Nanobody substitutions against a BolA family transcriptional regulator

The surface covered by the nanobody ran along a helix of the target, around the loop at its end and down the following strand, taking in a neighbouring alanine-rich patch. It offered aliphatic side chains and exposed backbone, with charged residues to one side. The target was a BolA family transcriptional regulator from Rhodanobacteraceae.

Target sequence: MSVEMVEQIRQRLLQALAPVELEVLDEGYKHATHANAGKGHYHVHIISAAFAGQLPLKRHRLIYAALDGLMDNGIHALSIDAQAPEQ

Starting nanobody: ELQLVESGGGLVQAGGSLTVSCAASGFTFSSSVMGWSRQAPGKERELVAMISPGGIAHYADTVEGRFTISRDNAKNTLYLQMNSLKPEDTAMYYCVASLETRGRGRVRLRAYWGQGTQVTVSG

Folding the sequences together gives this model.
Amino acid sequence: MSVEMVEQIRQRLLQALAPVELEVLDEGYKHATHANAGKGHYHVHIISAAFAGQLPLKRHRLIYAALDGLMDNGIHALSIDAQAPEQ
Amino acid sequence: ELQLVESGGGLVQAGGSLTVSCAASGFTFSSSVMGWSRQAPGKERELVAMISPGGIAHYADTVEGRFTISRDNAKNTLYLQMNSLKPEDTAMYYCVASLETRGRGRVRLRAYWGQGTQVTVSG
Repeated sequence: MSVEMVEQIRQRLLQALAPVELEVLDEGYKHATHANAGKGHYHVHIISAAFAGQLPLKRHRLIYAALDGLMDNGIHALSIDAQAPEQ
Repeated sequence: ELQLVESGGGLVQAGGSLTVSCAASGFTFSSSVMGWSRQAPGKERELVAMISPGGIAHYADTVEGRFTISRDNAKNTLYLQMNSLKPEDTAMYYCVASLETRGRGRVRLRAYWGQGTQVTVSG
């Protein structure tokens, strides 16, 4: 379990995208083989005004930009649920 | 205990300006994402602006270029400067805090709102 990586992901997304809602989950348990040891699978649920009017591809790019440097150093896979605020 | 207290609302002419503020307590303001939401009568609530702890702001398209969100971390106070006001900006304006809540094995932020301050734009 990478508590430090989850906190790093949280801090990057919080600072760059100012989300109204955010959930960061470590899903590495789903891929617990020795070949994947030390590499994590994470899920991000995020609602941010930065996504308003943006297509899903652009929303994903904004998230990857916020996580620059982390994608090479401990994130093996990232699943994303990126929503614009409705309320 | 968490408190978000908005103030500065009032009546203003179209084309005019107004600043609303939010006094926050009961949490670590300087590390929190803050923002403003609004709700006009008979309409759904709209997120107007959000600002990160470090001052990076995001705006709804309907207000970008006219509204400026800012924060004073030393005073635990959030501001919304509203310029070029239109009758369509008439609404109750709510301070929003995105705060961490406990979740086993996860990091989760949830939004909390204040009681609101009324802004009415005439003309």

Numbering is sequential along each chain and follows no antibody scheme. All structures and binding outcomes were computed, and none was checked by experiment.

In the starting model, the binder's CDR2 lay against the end of the helix, around target Q15 and A16. CDR1 and the framework covered hydrophobic residues nearby, while CDR3 made backbone hydrogen bonds with the strand at target L22 and V24. Each step was made on the baseline, the best design up to that point, and compared with it.

Once P53N was introduced into CDR2, the nanobody became a much weaker binder in the prediction. The proline had rested against target L14, and the asparagine variant could not be placed reliably. Asparagine is polar and leaves the backbone freer, so it may have cost both a hydrophobic contact and some loop rigidity. The starting design remained the baseline.

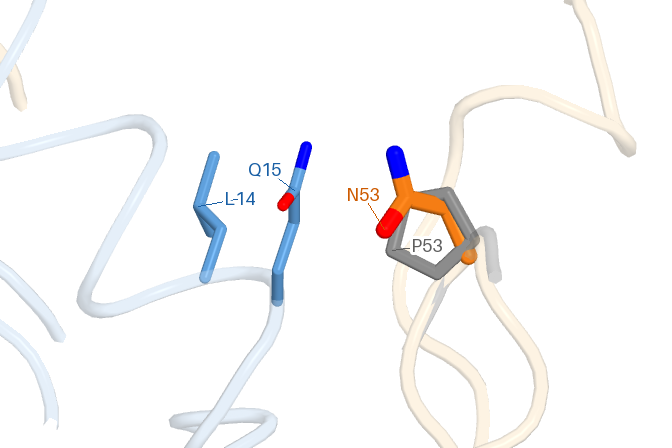
P53N beside target L14 and Q15, with the old side chain in gray, the new one in orange and target residues in blue. Only one of the repeated predictions is pictured each time, with dashes for its possible hydrogen bonds; the description keeps to bonds found in a majority of the models.

The A111F variant showed greatly reduced predicted binding. This CDR3 alanine had only grazed target V20, and with phenylalanine no dependable complex emerged. A light contact need not mean there is a cavity to fill, and the ring perhaps had too little room. Alanine stayed.

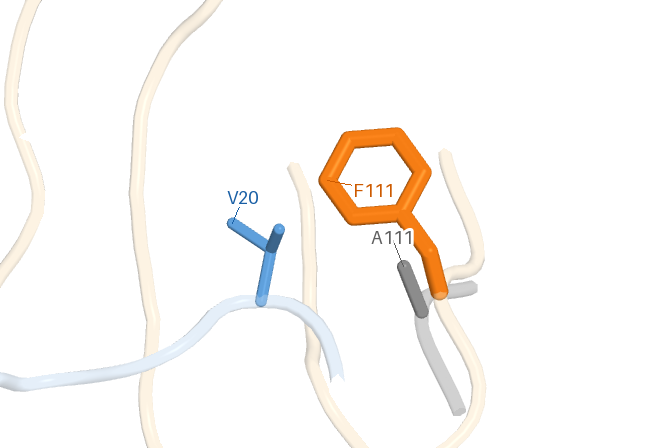
A111F beside target V20.

H58Q, within CDR2, was predicted to disfavor binding. Histidine had hydrogen-bonded to the backbone of target A16 while lying against L17, A49 and A50. Glutamine kept the hydrogen bond and the A50 contact but lost L17 and A49. The amide apparently reproduced the polar role of the ring without covering the same surface, and histidine was retained.

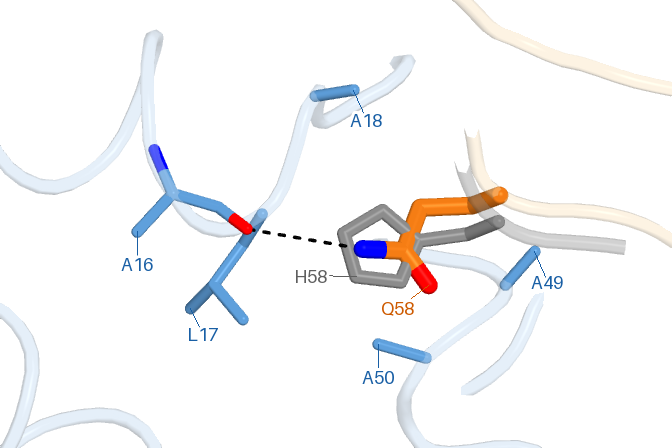
H58Q with target A16, L17, A49 and A50.

With I51W in CDR2, the nanobody became a weaker predicted binder. Isoleucine had made only marginal contact with target A18, and the variant's position was uncertain, so the contacts did not explain the loss. This residue usually faces into the nanobody fold, which a tryptophan could disturb. The substitution was dropped.

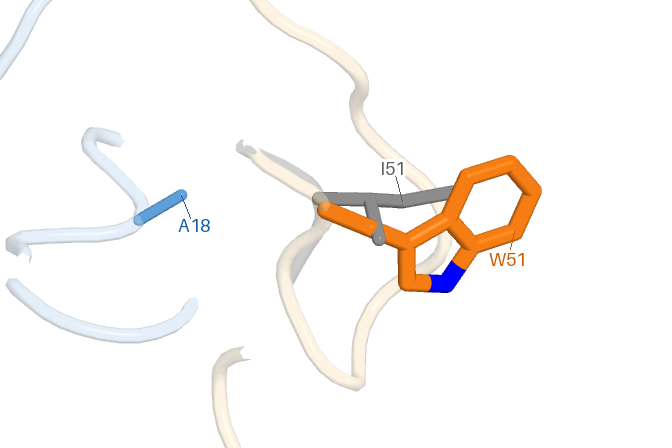
I51W near target A18.

The S52L+H58V variant showed sharply reduced binding in the calculation and was discarded. Binder S52 had hydrogen-bonded to both backbone and side chain of target Q15, and binder H58 to the backbone of target A16. Neither leucine nor valine can make such side-chain bonds, which plausibly explained the lack of a convincing complex, although the two CDR2 effects could not be separated.

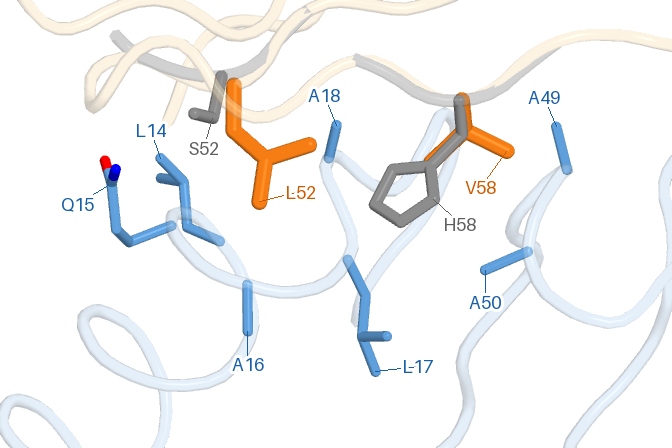
S52L+H58V laid onto the earlier design's pose, with target Q15, A16, L17, A49 and A50.

M50I, at the start of CDR2, strongly disfavored modelled binding. Methionine had lain against target V20, and the isoleucine variant had no well-defined placement. Both residues are hydrophobic, so shape was the likelier issue: isoleucine branches close to the backbone and lacks methionine's flexible reach. The baseline kept M50.

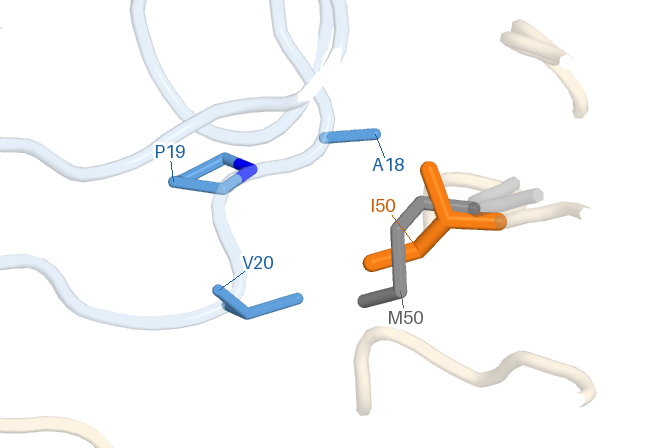
M50I with target A18, P19 and V20.

Once V33W+S52R was introduced, the nanobody was expected to bind far more weakly. V33 in CDR1 had fitted against target L14, A18 and P19, and S52 in CDR2 against target Q15 and A18. No trustworthy arrangement was found for the variant. Either large side chain could have crowded this close approach to the helix end, and the pair was set aside.

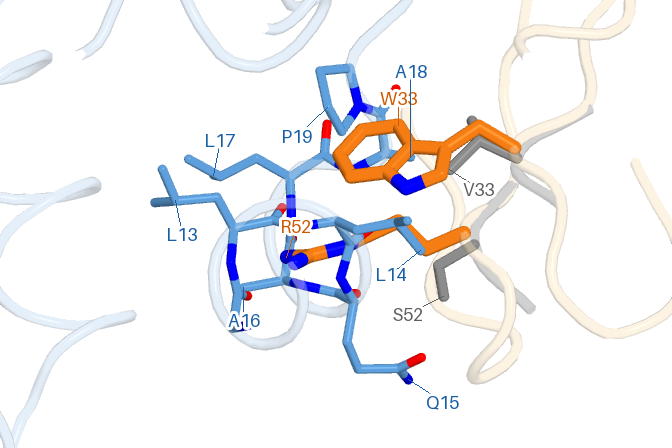
V33W+S52R laid onto the earlier design's pose, with target L14, Q15, A18 and P19.

The E100H+L109F variant, altered twice in CDR3, showed much poorer predicted binding and was not kept. Binder E100 had just brushed target R10, while binder L109 met target L22 through both packing and a backbone hydrogen bond. The new contacts could not be assigned with confidence. Removing an acid near an arginine or forcing a ring into a leucine's space might each have contributed.

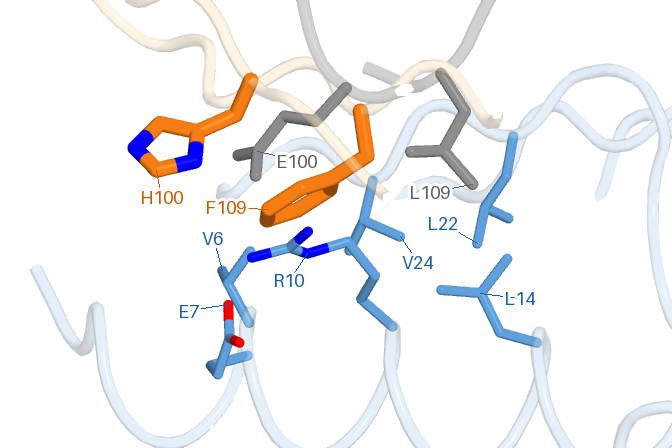
E100H+L109F with target E7, R10, L14 and L22.

M50W in CDR2 weighed heavily against computed binding. Methionine's contact with target V20 gave way to an uncertain complex. With both a branched and a large aromatic replacement faring badly, the site seemed to suit a slender, adaptable chain, and methionine again stayed.

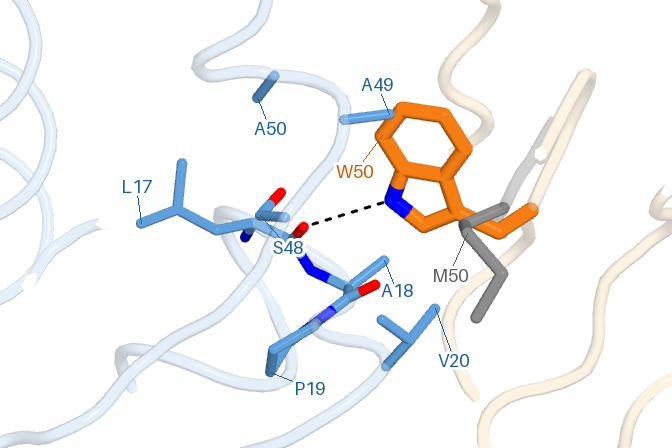
M50W with target A18, P19, V20 and S48.

With H58K in place, the nanobody became a far weaker binder by prediction. Histidine's hydrogen bond to target A16 and its packing against L17, A49 and A50 had no reliable counterpart in the variant. Lysine would bring a charge to a largely nonpolar patch and take away the flat ring, probably a poor exchange. The baseline was unchanged.

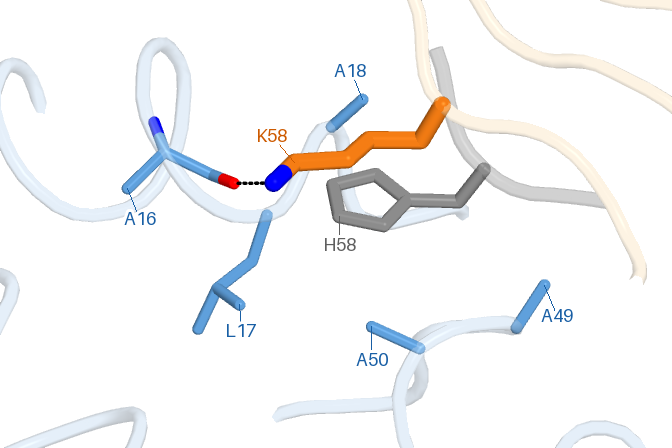
H58K with target A16, L17, A49 and A50.

The G54Q+I56L variant showed reduced modelled binding. In CDR2, the backbone of G54 had hydrogen-bonded to target Q15, and I56 had skimmed target Q15, A16 and A18. The variant could not be positioned with any certainty. Either substitution might have altered the turn, but the contacts did not single one out, and neither was carried forward.

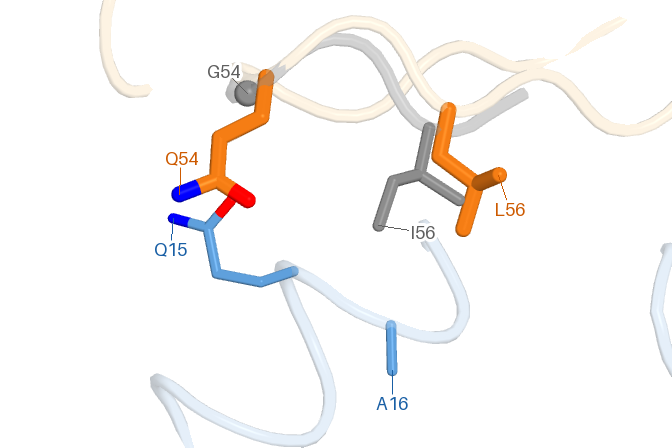
G54Q+I56L beside target Q15 and A16.

V107E, within CDR3, disfavored binding in the prediction. Valine had nestled against target V6 and R10, with its backbone hydrogen-bonded to that of target V24. Glutamate might in principle pair with the arginine, but no credible complex supported this. Its length and charge perhaps suited the spot less than a compact, branched residue did, and it was rejected.

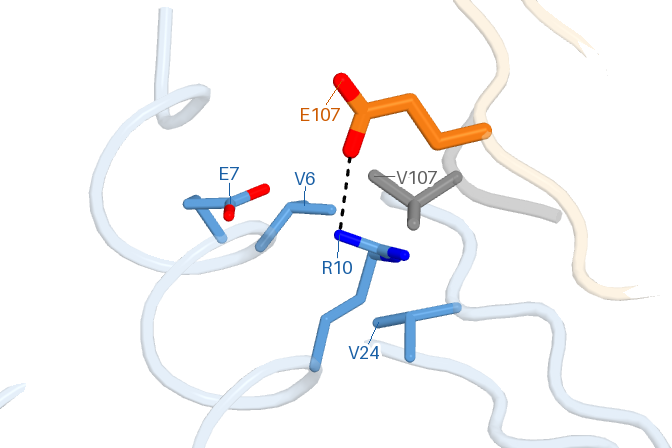
V107E with target V6, E7, R10 and V24.

Once G54K+S98K was introduced, the nanobody became a tighter predicted binder, and this was the new baseline. K54 in CDR2 kept the backbone hydrogen bond to target Q15 and added packing against it. In CDR3, S98 had hydrogen-bonded to the backbone of target P19 and V20; K98 kept only the V20 bond but also leaned on that valine.

Elsewhere, binder M50, P53 and I56 gained contacts with target A18, Q15 and A16 respectively, while binder V107 lost target V6. Neither lysine formed a salt bridge, so the benefit may have come from their long aliphatic stems and a closer seating of CDR2. Neither was tried alone, and the credit belonged to the pair.

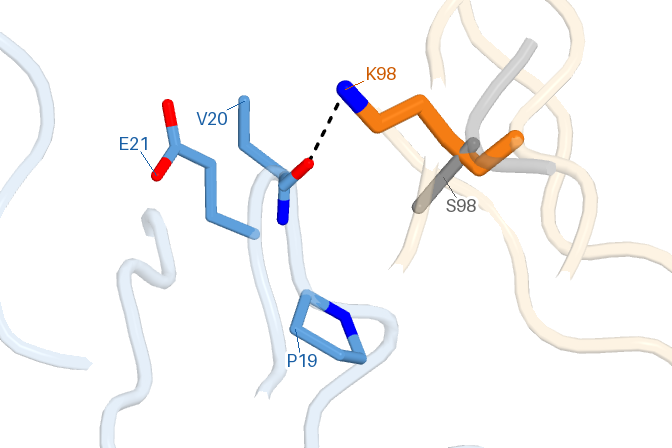
S98K with target P19, V20 and E21.

The V107T variant showed improved computed binding and became the baseline, keeping both lysines. Like valine, threonine lay against target R10, but its backbone now hydrogen-bonded to R10 instead of target V24. An unfavorable approach of binder R102 to target R10 also disappeared. Against this, binder S52 lost its bond to the side chain of target Q15, and binder R106 its contact with target L25. Unlike glutamate, threonine adds polarity while staying neutral and valine-shaped, which may have let CDR3 settle better around the arginine.

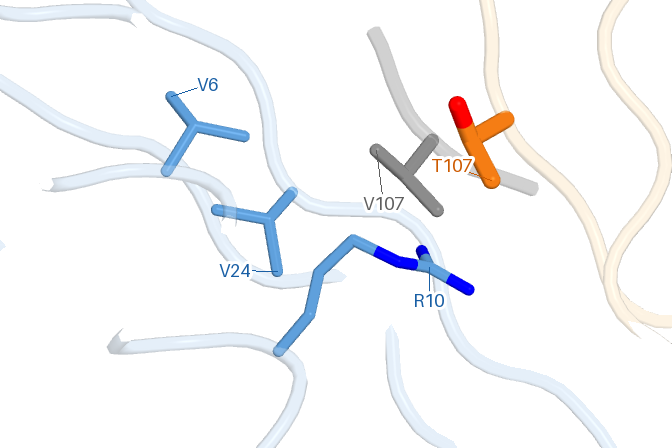
V107T with target V6, R10 and V24.

E100M+R108E, within CDR3, was predicted to disfavor binding strongly. In this baseline, binder E100 formed a salt bridge with target R10, despite lying near target E7, and binder R108 formed another with target E23. The variant had no dependable placement. Methionine removed the first charge and glutamate reversed the second, so lost charge complementarity was the likely cause, in unknown shares. Both original residues stayed.

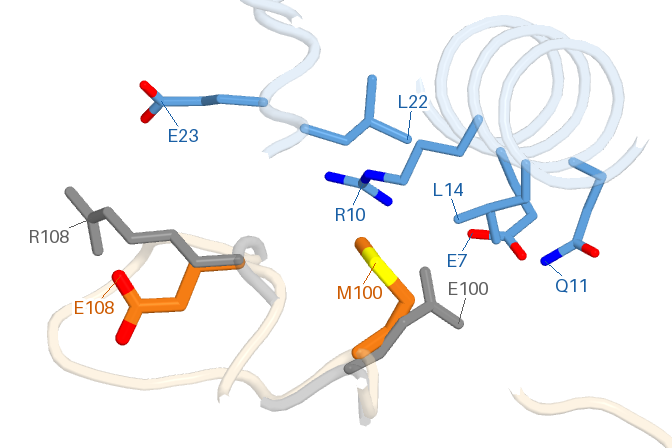
E100M+R108E with target E7, R10 and E23.

Once H58M was introduced into CDR2, the nanobody became a much weaker binder in the model. Methionine still touched target L17 and A50 but lost A49 and the hydrogen bond to the A16 backbone. Binder M50 and I56 also lost target A18 and A16, although binder S52 gained a contact with A18. Glutamine had kept the hydrogen bond and cost less, albeit on an earlier baseline, suggesting that the bond mattered alongside the ring's fit. Histidine was kept.

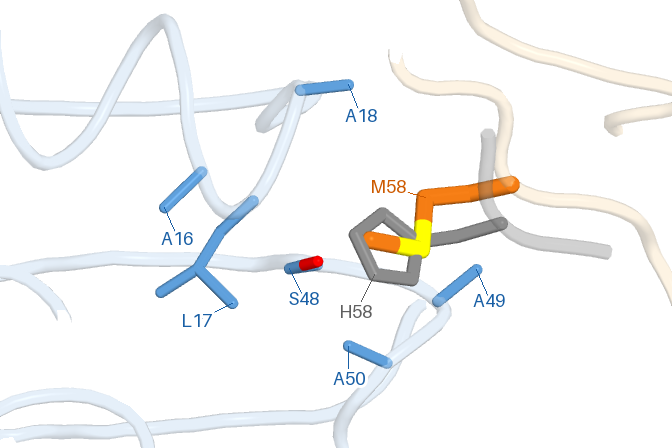
H58M with target A16, L17, A49 and A50.

The best design overall carried G54K+S98K+V107T. Its interface was modelled with confidence, and its predicted binding was far better than that of the starting nanobody.

Final sequence: ELQLVESGGGLVQAGGSLTVSCAASGFTFSSSVMGWSRQAPGKERELVAMISPKGIAHYADTVEGRFTISRDNAKNTLYLQMNSLKPEDTAMYYCVAKLETRGRGRTRLRAYWGQGTQVTVSG

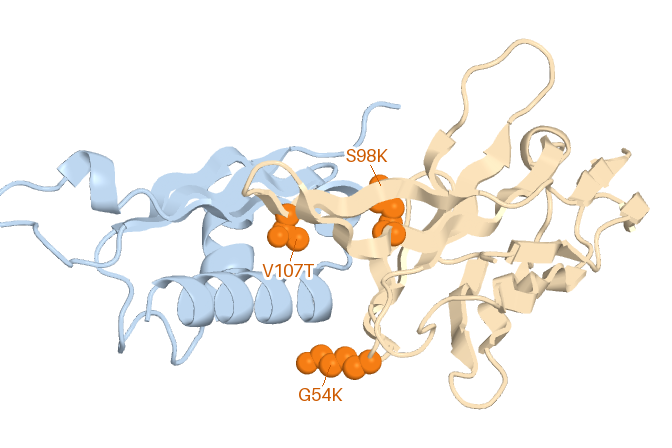
The whole final complex, with the target in pale blue, the binder in pale orange and the side chains changed by G54K+S98K+V107T as orange spheres.

Around the target's helix end and adjoining hydrophobic surface, the predictions favored a close fit with hydrogen bonds to exposed backbone. Binder position 58 did best with histidine, which both bonded and packed, position 50 with flexible methionine against target V20, and position 53 with proline. Small residues at 33 and 52 and leucine at 109 also appeared suitable, although these were changed only in pairs. Lysines at 54 and 98 were favored together, adding packing against target Q15 and V20 while preserving a hydrogen bond to each.

On the charged side, the predictions favored a compact, neutral threonine at binder position 107 and a CDR3 with complementary charges: E100 facing target R10, R102 facing target E7, and R106 and R108 facing target E23. They argued against large aromatics at binder positions 50, 51 and 111, glutamate at 107, and substitutions that stripped away CDR2's hydrogen bonds to the target backbone or CDR3's salt bridges.